The target is a CDI immunity protein domain-containing protein from Paenibacillus, possibly a single domain of it: MYKILTTKAEIDRLVESYFWIIDFPRALTYFGDHERHGYGSGPLEVQFSSYHMPEEEEYIGDQKVCFIGEPPAYDEDVIAVMEHDEFYNYLMIYSEKYVEEHPEAKQEIYNLLDMVKKRLGLHS

The starting binder is a 64-residue miniprotein: SPMLKRMLEWMIEKAEENGVDPDIIARLRELQAQADYISDEELKARERALAHEPEMVRVLFREL

Folding the sequences together gives this model.
């Protein structure tokens, strides 16, 4: 089925590939929307635990987020499963990069980040 | 980069399948012709810019 990526280097590369192509503010709006279960393209996708029912084979576990790579982005189907706080850390990194390139979007991006933080159940 | 070239092919396929503005498709094919002659950093930037054209966003990305 999916090859599970376990090294930091592999996971970072998949995450970088996703955020290279995706429209970042749009992704944040979907990540913060409790009625949505993911966002992406066909070959590069993010899914929350809520995308599959717990009974399904593809279920990634409770309170998880995964990045998925598929052809043509990858030669085979790959997945990186992470905790909510790990996912949020990536979002903070890529938000900082986006704001550097688009300073006018700073308030919008950090408001969207706060919505995601609440959706993920993270505090502090 | 092989991944960047494969993704560009995929973008062209999606654009053609969905009847995207021929000028955008021509820009994608021009970039494809240049892919071996520019840096990966430049190829990434130009692919991303084309992926974010409004017509392309609608055909490449989906909510779940």
């Amino acid at each position: 089925m999916y090859k599970i990526l376990t090294t930091k280097a592999e996971i970072d590369r998949l995450v970088e590939s996703y955020f290279w192509i995706i429209d970042f503010p749009r992704a944040l709006t979907y990540f913060g929307d409790h009625e949505r279960h993911g966002y992406g393209s066909g070959p590069l996708e993010v899914q929350f635990s809520s995308y599959h029912m717990p009974e399904e084979e593809e279920y990634i576990g409770d309170q998880k987020v995964c990045f998925i790579g598929e052809p043509p982005a990858y030669d085979e189907d790959v997945i990186a499963v992470m905790e909510h706080d790990e996912f949020y850390n990536y979002l903070m990194i890529y938000s900082e990069k986006y704001v550097e390139e688009h300073p006018e979007a700073k308030q919008e991006i950090y408001n969207l980040l706060d919505m995601v933080k609440k959706r993920l159940g993270l505090h502090s | 980069s092989p991944m960047l070239k494969r993704m560009l092919e995929w973008m062209i396929e999606k654009a053609e399948e969905n009847g995207v503005d021929p000028d955008i498709i021509a820009r994608l094919r021009e970039l494809q012709a240049q892919a071996d002659y520019i840096s990966d950093e430049e190829l990434k930037a130009r692919e991303r810019a084309l992926a974010h054209e409004p017509e392309m966003v609608r055909v490449l990305f989906r909510e779940l």

At the site, the binder's first and third helices gather around target W20 and I21, and the first helix also meets the target loop from P72 to D75. The binder's C-terminal strand pairs with the target strand from H37 to G40. All structures and binding effects here are model predictions, and experiments might show otherwise. Each design is compared with its parent, the best design up to that point.

## Design 1: R62Y

Swapping R62Y in the binder's strand gives a design predicted to bind more weakly. Tyrosine keeps the backbone pairing with target G40 and adds contacts with S41 and G42, but trades the salt bridge to E45 for a hydrogen bond. Binder L64 also loses its backbone bond to target H37, so the ring may disturb the strand pairing.

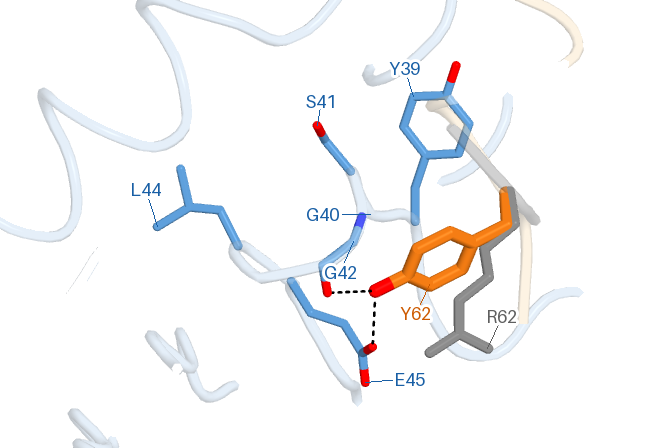
R62Y is shown with the old side chain in gray, the new one in orange and target residues, including G40, S41, G42 and E45, in blue. Here and below, any dashes link polar atoms that lie close in one sampled model; the text counts only contacts that most of the models share.

## Design 2: L64H

With L64H at its C-terminus, the binder is predicted to bind more tightly. Histidine retains the backbone bonds to target H37 and G38 and the contact with Y51, while leucine's contact with E45 disappears. A polar residue may suit this spot near an acidic side chain, although no new contact explains the gain. L64H is carried forward.

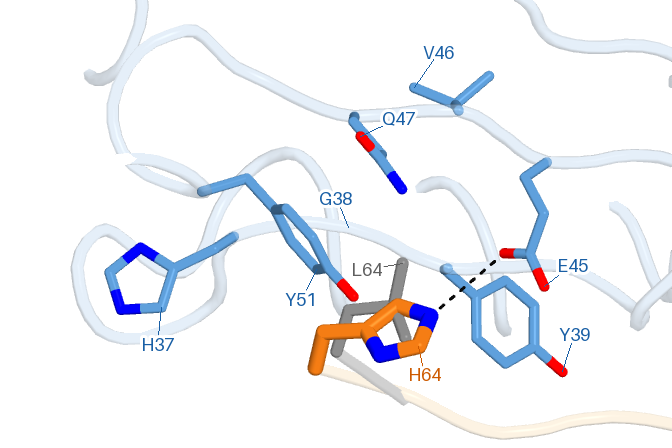
L64H is shown with target H37, G38, E45 and Y51.

## Design 3: M7Y

The first-helix swap M7Y is predicted to make the design bind much more weakly. Methionine nestles among target W20, P43, P72 and A73. Tyrosine reaches target I21 and hydrogen bonds to S41, but leaves P72 and A73, suggesting that a rigid, polar-tipped ring fits less well than a flexible nonpolar chain.

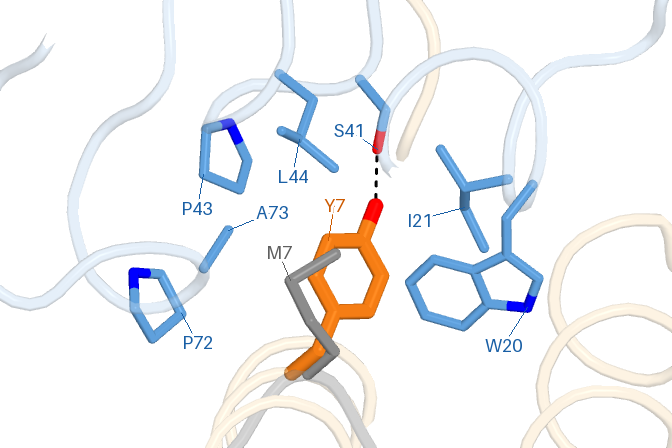
M7Y is shown among target W20, I21, S41, P43, P72 and A73.

## Design 4: R6A, R48K, E63P

Combining R6A, R48K and E63P yields a design predicted to bind far more weakly. In the first helix, alanine gives up arginine's salt bridge to target D75 and its hydrogen bonds to the P72 and A73 backbone. In the third, binder position 48 leaves target W20, and binder K44 loses its salt bridge to target E16. The strand proline still meets target Y30 and R36. No single swap can be blamed from this comparison.

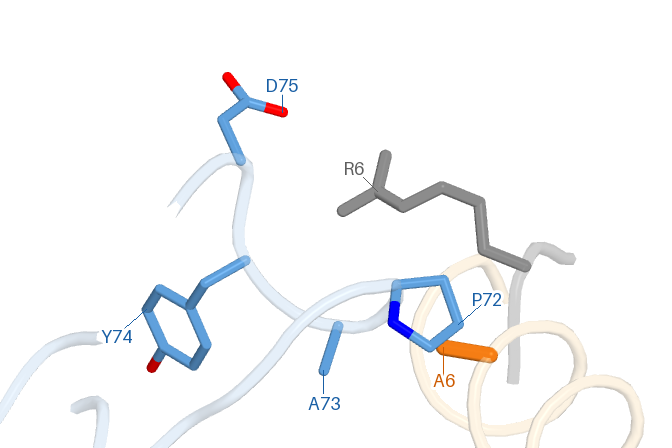
R6A is shown beside target P72, A73 and D75.

## Design 5: R48Q, R62E, H64L

The design carrying R48Q, R62E and H64L is predicted to bind much more weakly. Glutamine hydrogen bonds to the backbone of target W20 instead of resting against that residue. Glutamate keeps the pairing with target G40 but brings a negative charge near E45, which may repel it. Leucine undoes the earlier gain and here lacks the bond to target H37. Their individual costs are unresolved.

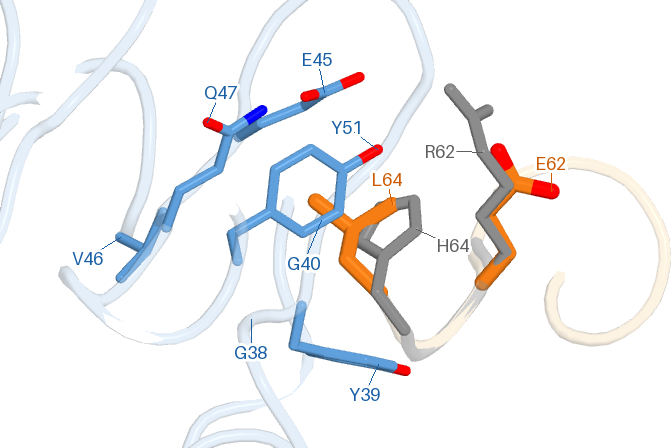
H64L and R62E are shown with target G38, G40, E45 and Y51.

## Design 6: R48Y

With R48Y in the third helix, the binder is predicted to bind more weakly. The side chain's contact moves from target W20 to I21. Binder M7 also loses touch with target P72, and binder H52 loses a hydrogen bond to the backbone of target I22, so accommodating the ring may unsettle nearby contacts.

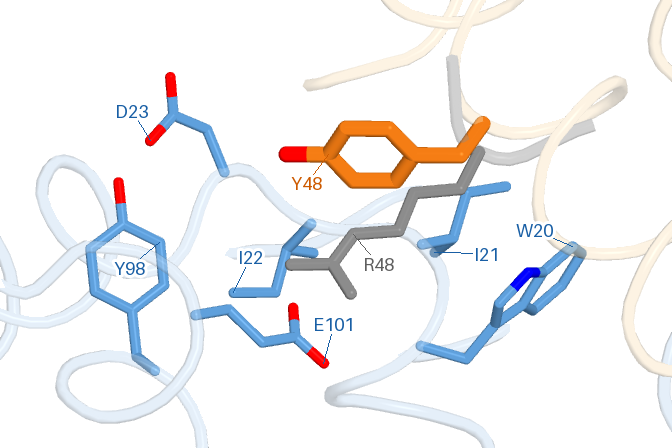
R48Y is shown near target W20, I21 and I22.

## Design 7: R6E

The charge reversal R6E gives a design predicted to bind more weakly. Arginine engages both the backbone of target P72 and A73 and the carboxylate of D75, whereas glutamate only grazes P72. An acidic side chain can neither donate those hydrogen bonds nor pair with aspartate, which probably explains the loss.

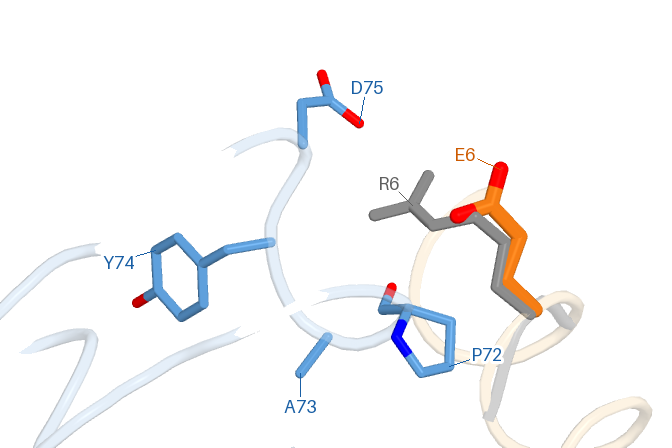
R6E is shown beside the target loop from P72 to D75.

## Design 8: M7Q

After M7Q, the design is predicted to bind far more weakly. Its placement on the target is too uncertain for new contacts to be described. Glutamine is close to methionine in size, so the result suggests that the space between target W20, P43 and A73 favors a nonpolar occupant.

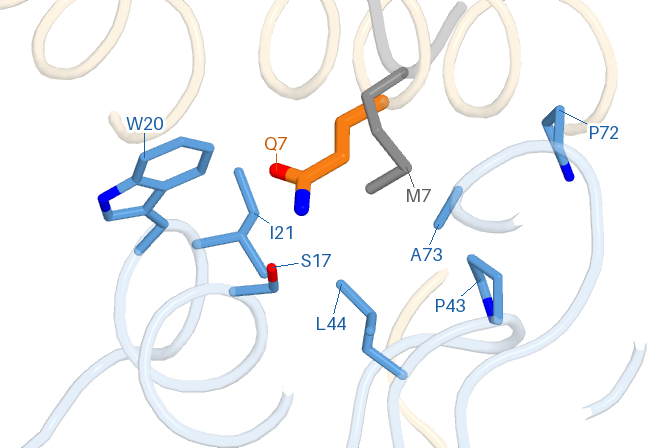
M7Q is shown with target W20, P43, P72 and A73.

## Design 9: L4P, N18G, R48K

Together, L4P, N18G and R48K produce a design predicted to bind more tightly. Proline, near the start of the first helix, only brushes target W20, where leucine sat firmly. Binder position 18 has no lasting target contact before or after, and lysine keeps arginine's contact with target W20.

Binder M3 gains target S17, while binder M7 loses target P72 and binder K44 loses its salt bridge. These shifts do not clearly explain the gain or single out a swap. All three are carried forward.

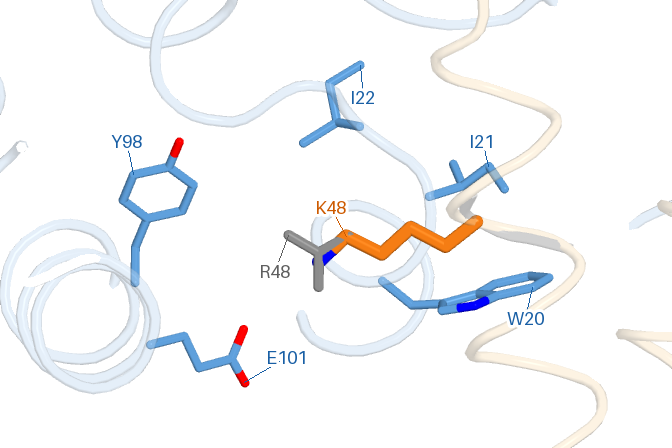
R48K is shown near target W20, I21 and E101.

## Design 10: K44F, E47F, E63V

With K44F, E47F and E63V, the binder is predicted to bind much more weakly. Both third-helix phenylalanines lie against target W20, but the lysine's backbone hydrogen bond to it is gone. Valine keeps glutamate's neighbors without the salt bridge to target R36. Binder M3 also leaves target S17 and W20, hinting that the added rings crowd the first helix, though the swaps are not separated here.

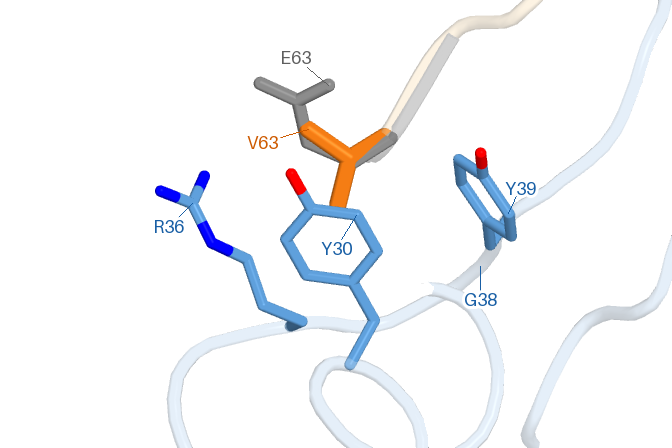
E63V is shown with target Y30, R36 and Y39.

## Design 11: M3R

The M3R design is predicted to bind far more weakly. Methionine, early in the first helix, touches target S17, W20 and A73; arginine abandons them for a salt bridge with D75. Binder R6 meanwhile loses its hydrogen bonds to target P72 and A73. The new arginine appears both to vacate a nonpolar contact and to compete for the same loop.

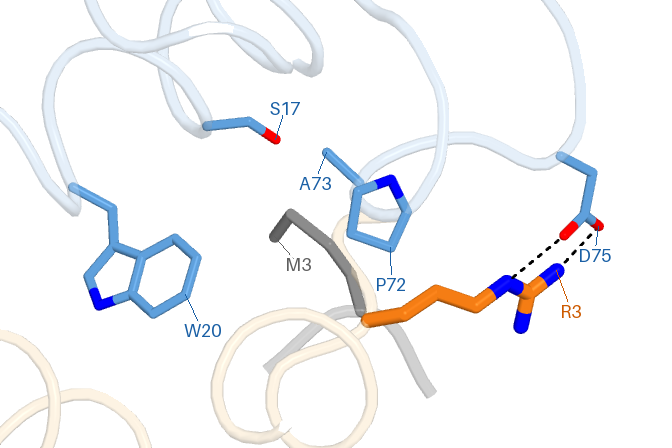
M3R is shown with target S17, W20, A73 and D75.

## Design 12: L60Q

Introducing L60Q in the fourth helix gives a design predicted to bind much more weakly. Leucine only skims target G40 and S41, while glutamine pairs its backbone with G42. However, binder R6 loses its bond to target A73, and binder W10 and F61 part from target S41 and I21, respectively. Leucine may therefore help position other interface residues.

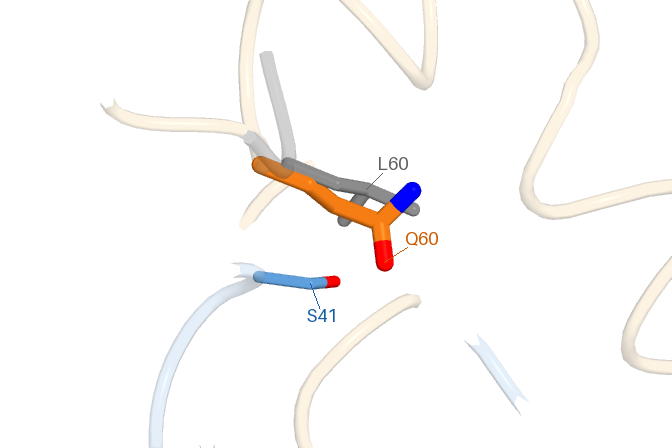
L60Q is shown next to target S41.

## Design 13: R6A

R6A alone is predicted to make the design bind far more weakly. Alanine still touches target P72, but the hydrogen bonds to the loop backbone and the D75 salt bridge vanish. As with glutamate, losing arginine's polar contacts is the likely cause, and the same loss could account for much of the result in design 4.

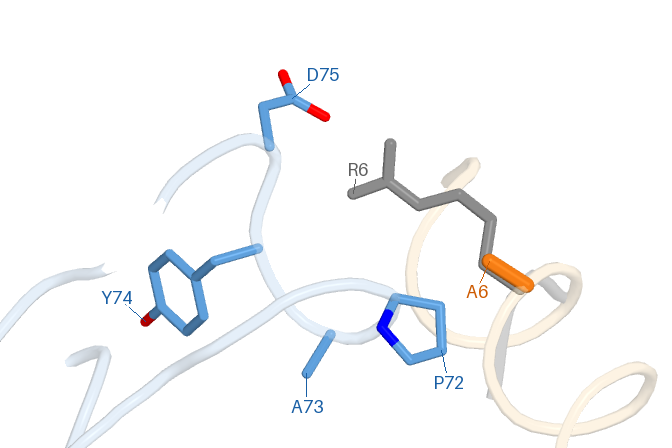
R6A is shown with target P72, A73, Y74 and D75.

## Design 14: K44I

With K44I, the binder is predicted to bind much more weakly. Isoleucine stays against target W20 without the backbone hydrogen bond, and binder R6 loses its bonds to target P72 and A73. The parent already lacks the salt bridge to target E16, so lysine's value may lie partly in how its long, unbranched chain seats the helices.

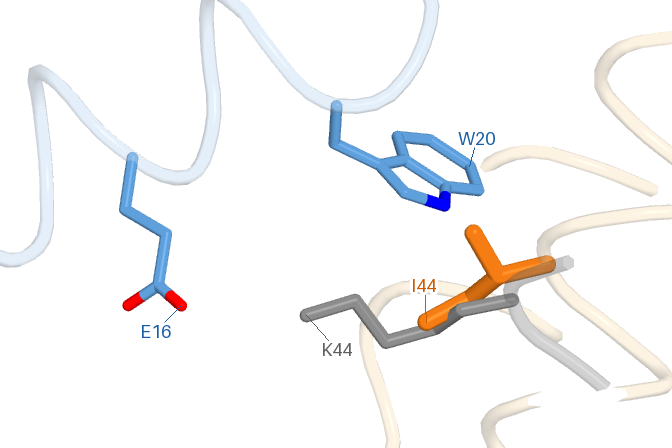
K44I is shown with target E16 and W20.

## Design 15: E63P

On its own, E63P gives a design predicted to bind more tightly. Proline keeps the contacts with target Y30, R36 and Y39 while giving up the R36 salt bridge. Its ring may suit the neighboring tyrosines and stiffen the binder's tail.

Elsewhere, binder K44 regains its salt bridge to target E16, binder H52 settles against target I22 and binder H64 hydrogen bonds to target E45, though binder K48 slips from target W20. E63P joins the parent. Its presence in design 4 shows how a useful swap can be hidden in a losing combination.

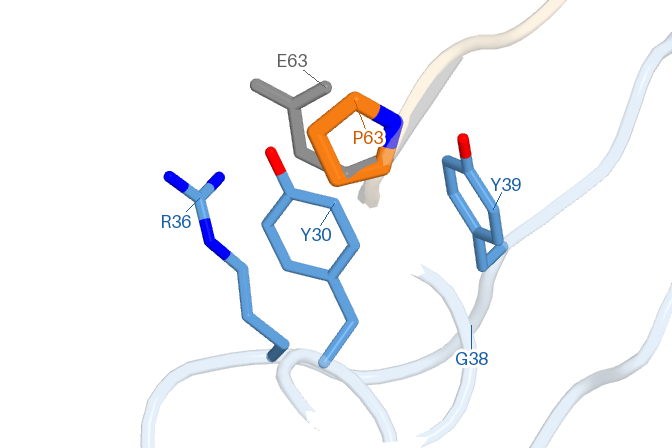
E63P is shown among target Y30, R36 and Y39.

## Design 16: K44L, A51M, F61Q

The combination of K44L, A51M and F61Q is predicted to bind far more weakly. Leucine touches target W20 but lacks lysine's salt bridge and hydrogen bond. Methionine extends the third helix's contact from target I21 to W20. In the binder's loop, phenylalanine spans target I21, I22, Y39 and S41; glutamine covers only I22 and Y39, despite adding hydrogen bonds. Lost nonpolar contact may contribute, but its share is unknown.

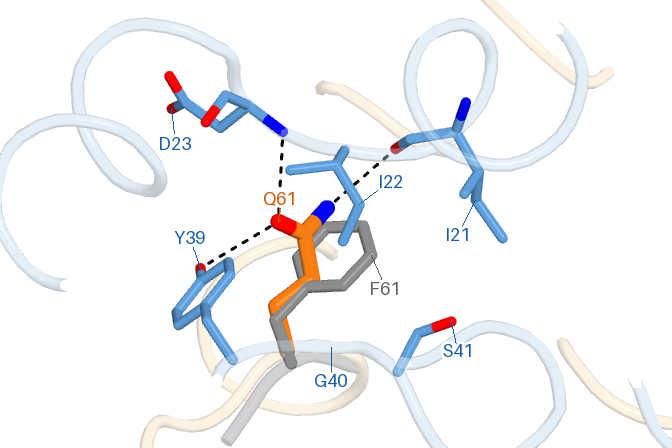
F61Q is shown with target I21, I22, D23, Y39 and S41.

## Design 17: R6V, E47D, K48N

Swapping in R6V, E47D and K48N gives a design predicted to bind much more weakly. No reliable binding arrangement emerges. Valine cannot reproduce arginine's polar contacts with the target loop, and aspartate shortens a side chain that lay against target W20, but any explanation remains tentative.

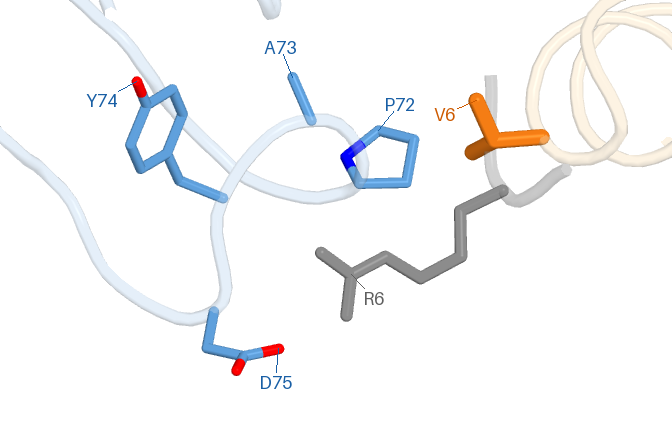
R6V is shown near target P72, A73 and D75, with the variant overlaid on the parent's pose.

## Design 18: M11H

With M11H in the first helix, the design is predicted to bind more weakly. Histidine makes fuller contact with target I21 than methionine does, and binder K48 returns to target W20. However, binder W10, K44 and A51 lose their contacts with target S41, E16 and I21, respectively. The ring may gain its place at their expense.

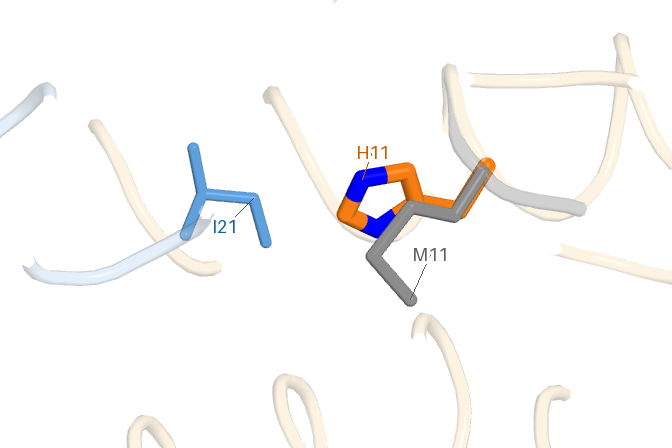
M11H is shown beside target I21.

## Final design

The best design is design 15, which carries L4P, N18G, R48K, E63P and H64 from the L64H swap. It has a confidently modelled interface and is predicted to bind far more tightly than the starting binder.

Its sequence is: SPMPKRMLEWMIEKAEEGGVDPDIIARLRELQAQADYISDEELKAREKALAHEPEMVRVLFRPH

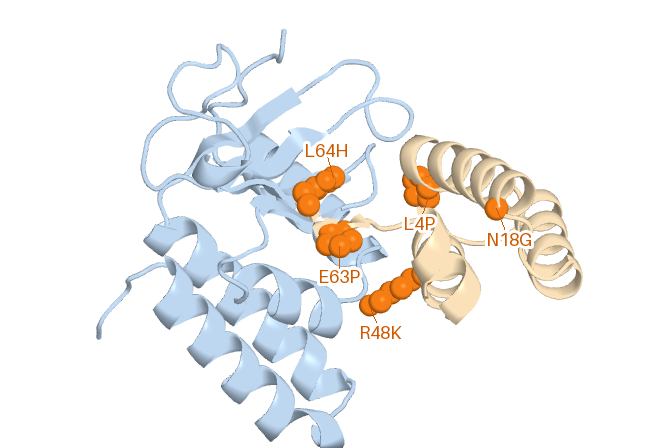
The final complex is shown with the target in pale blue, the binder in pale orange and side chains that differ from the start as orange spheres.

## What the target favors

In the binder's first helix, the predictions favor flexible, nonpolar methionines at positions 3 and 7 against target W20 and A73, and arginine at position 6 to hold the target's P72 to D75 loop. In the third helix, they favor lysine at position 44 beside target W20 and E16. Toward the binder's end, they favor keeping L60 and probably F61, followed by a strand with arginine rather than tyrosine at 62, proline at 63 and histidine at 64.

They disfavor polar or charged replacements for the binder's interface methionines, removal of its R6, and nonpolar substitutes for its K44. Added rings near target W20 and I21 also fare poorly: a new contact tends to bring no predicted benefit when established ones are lost around it.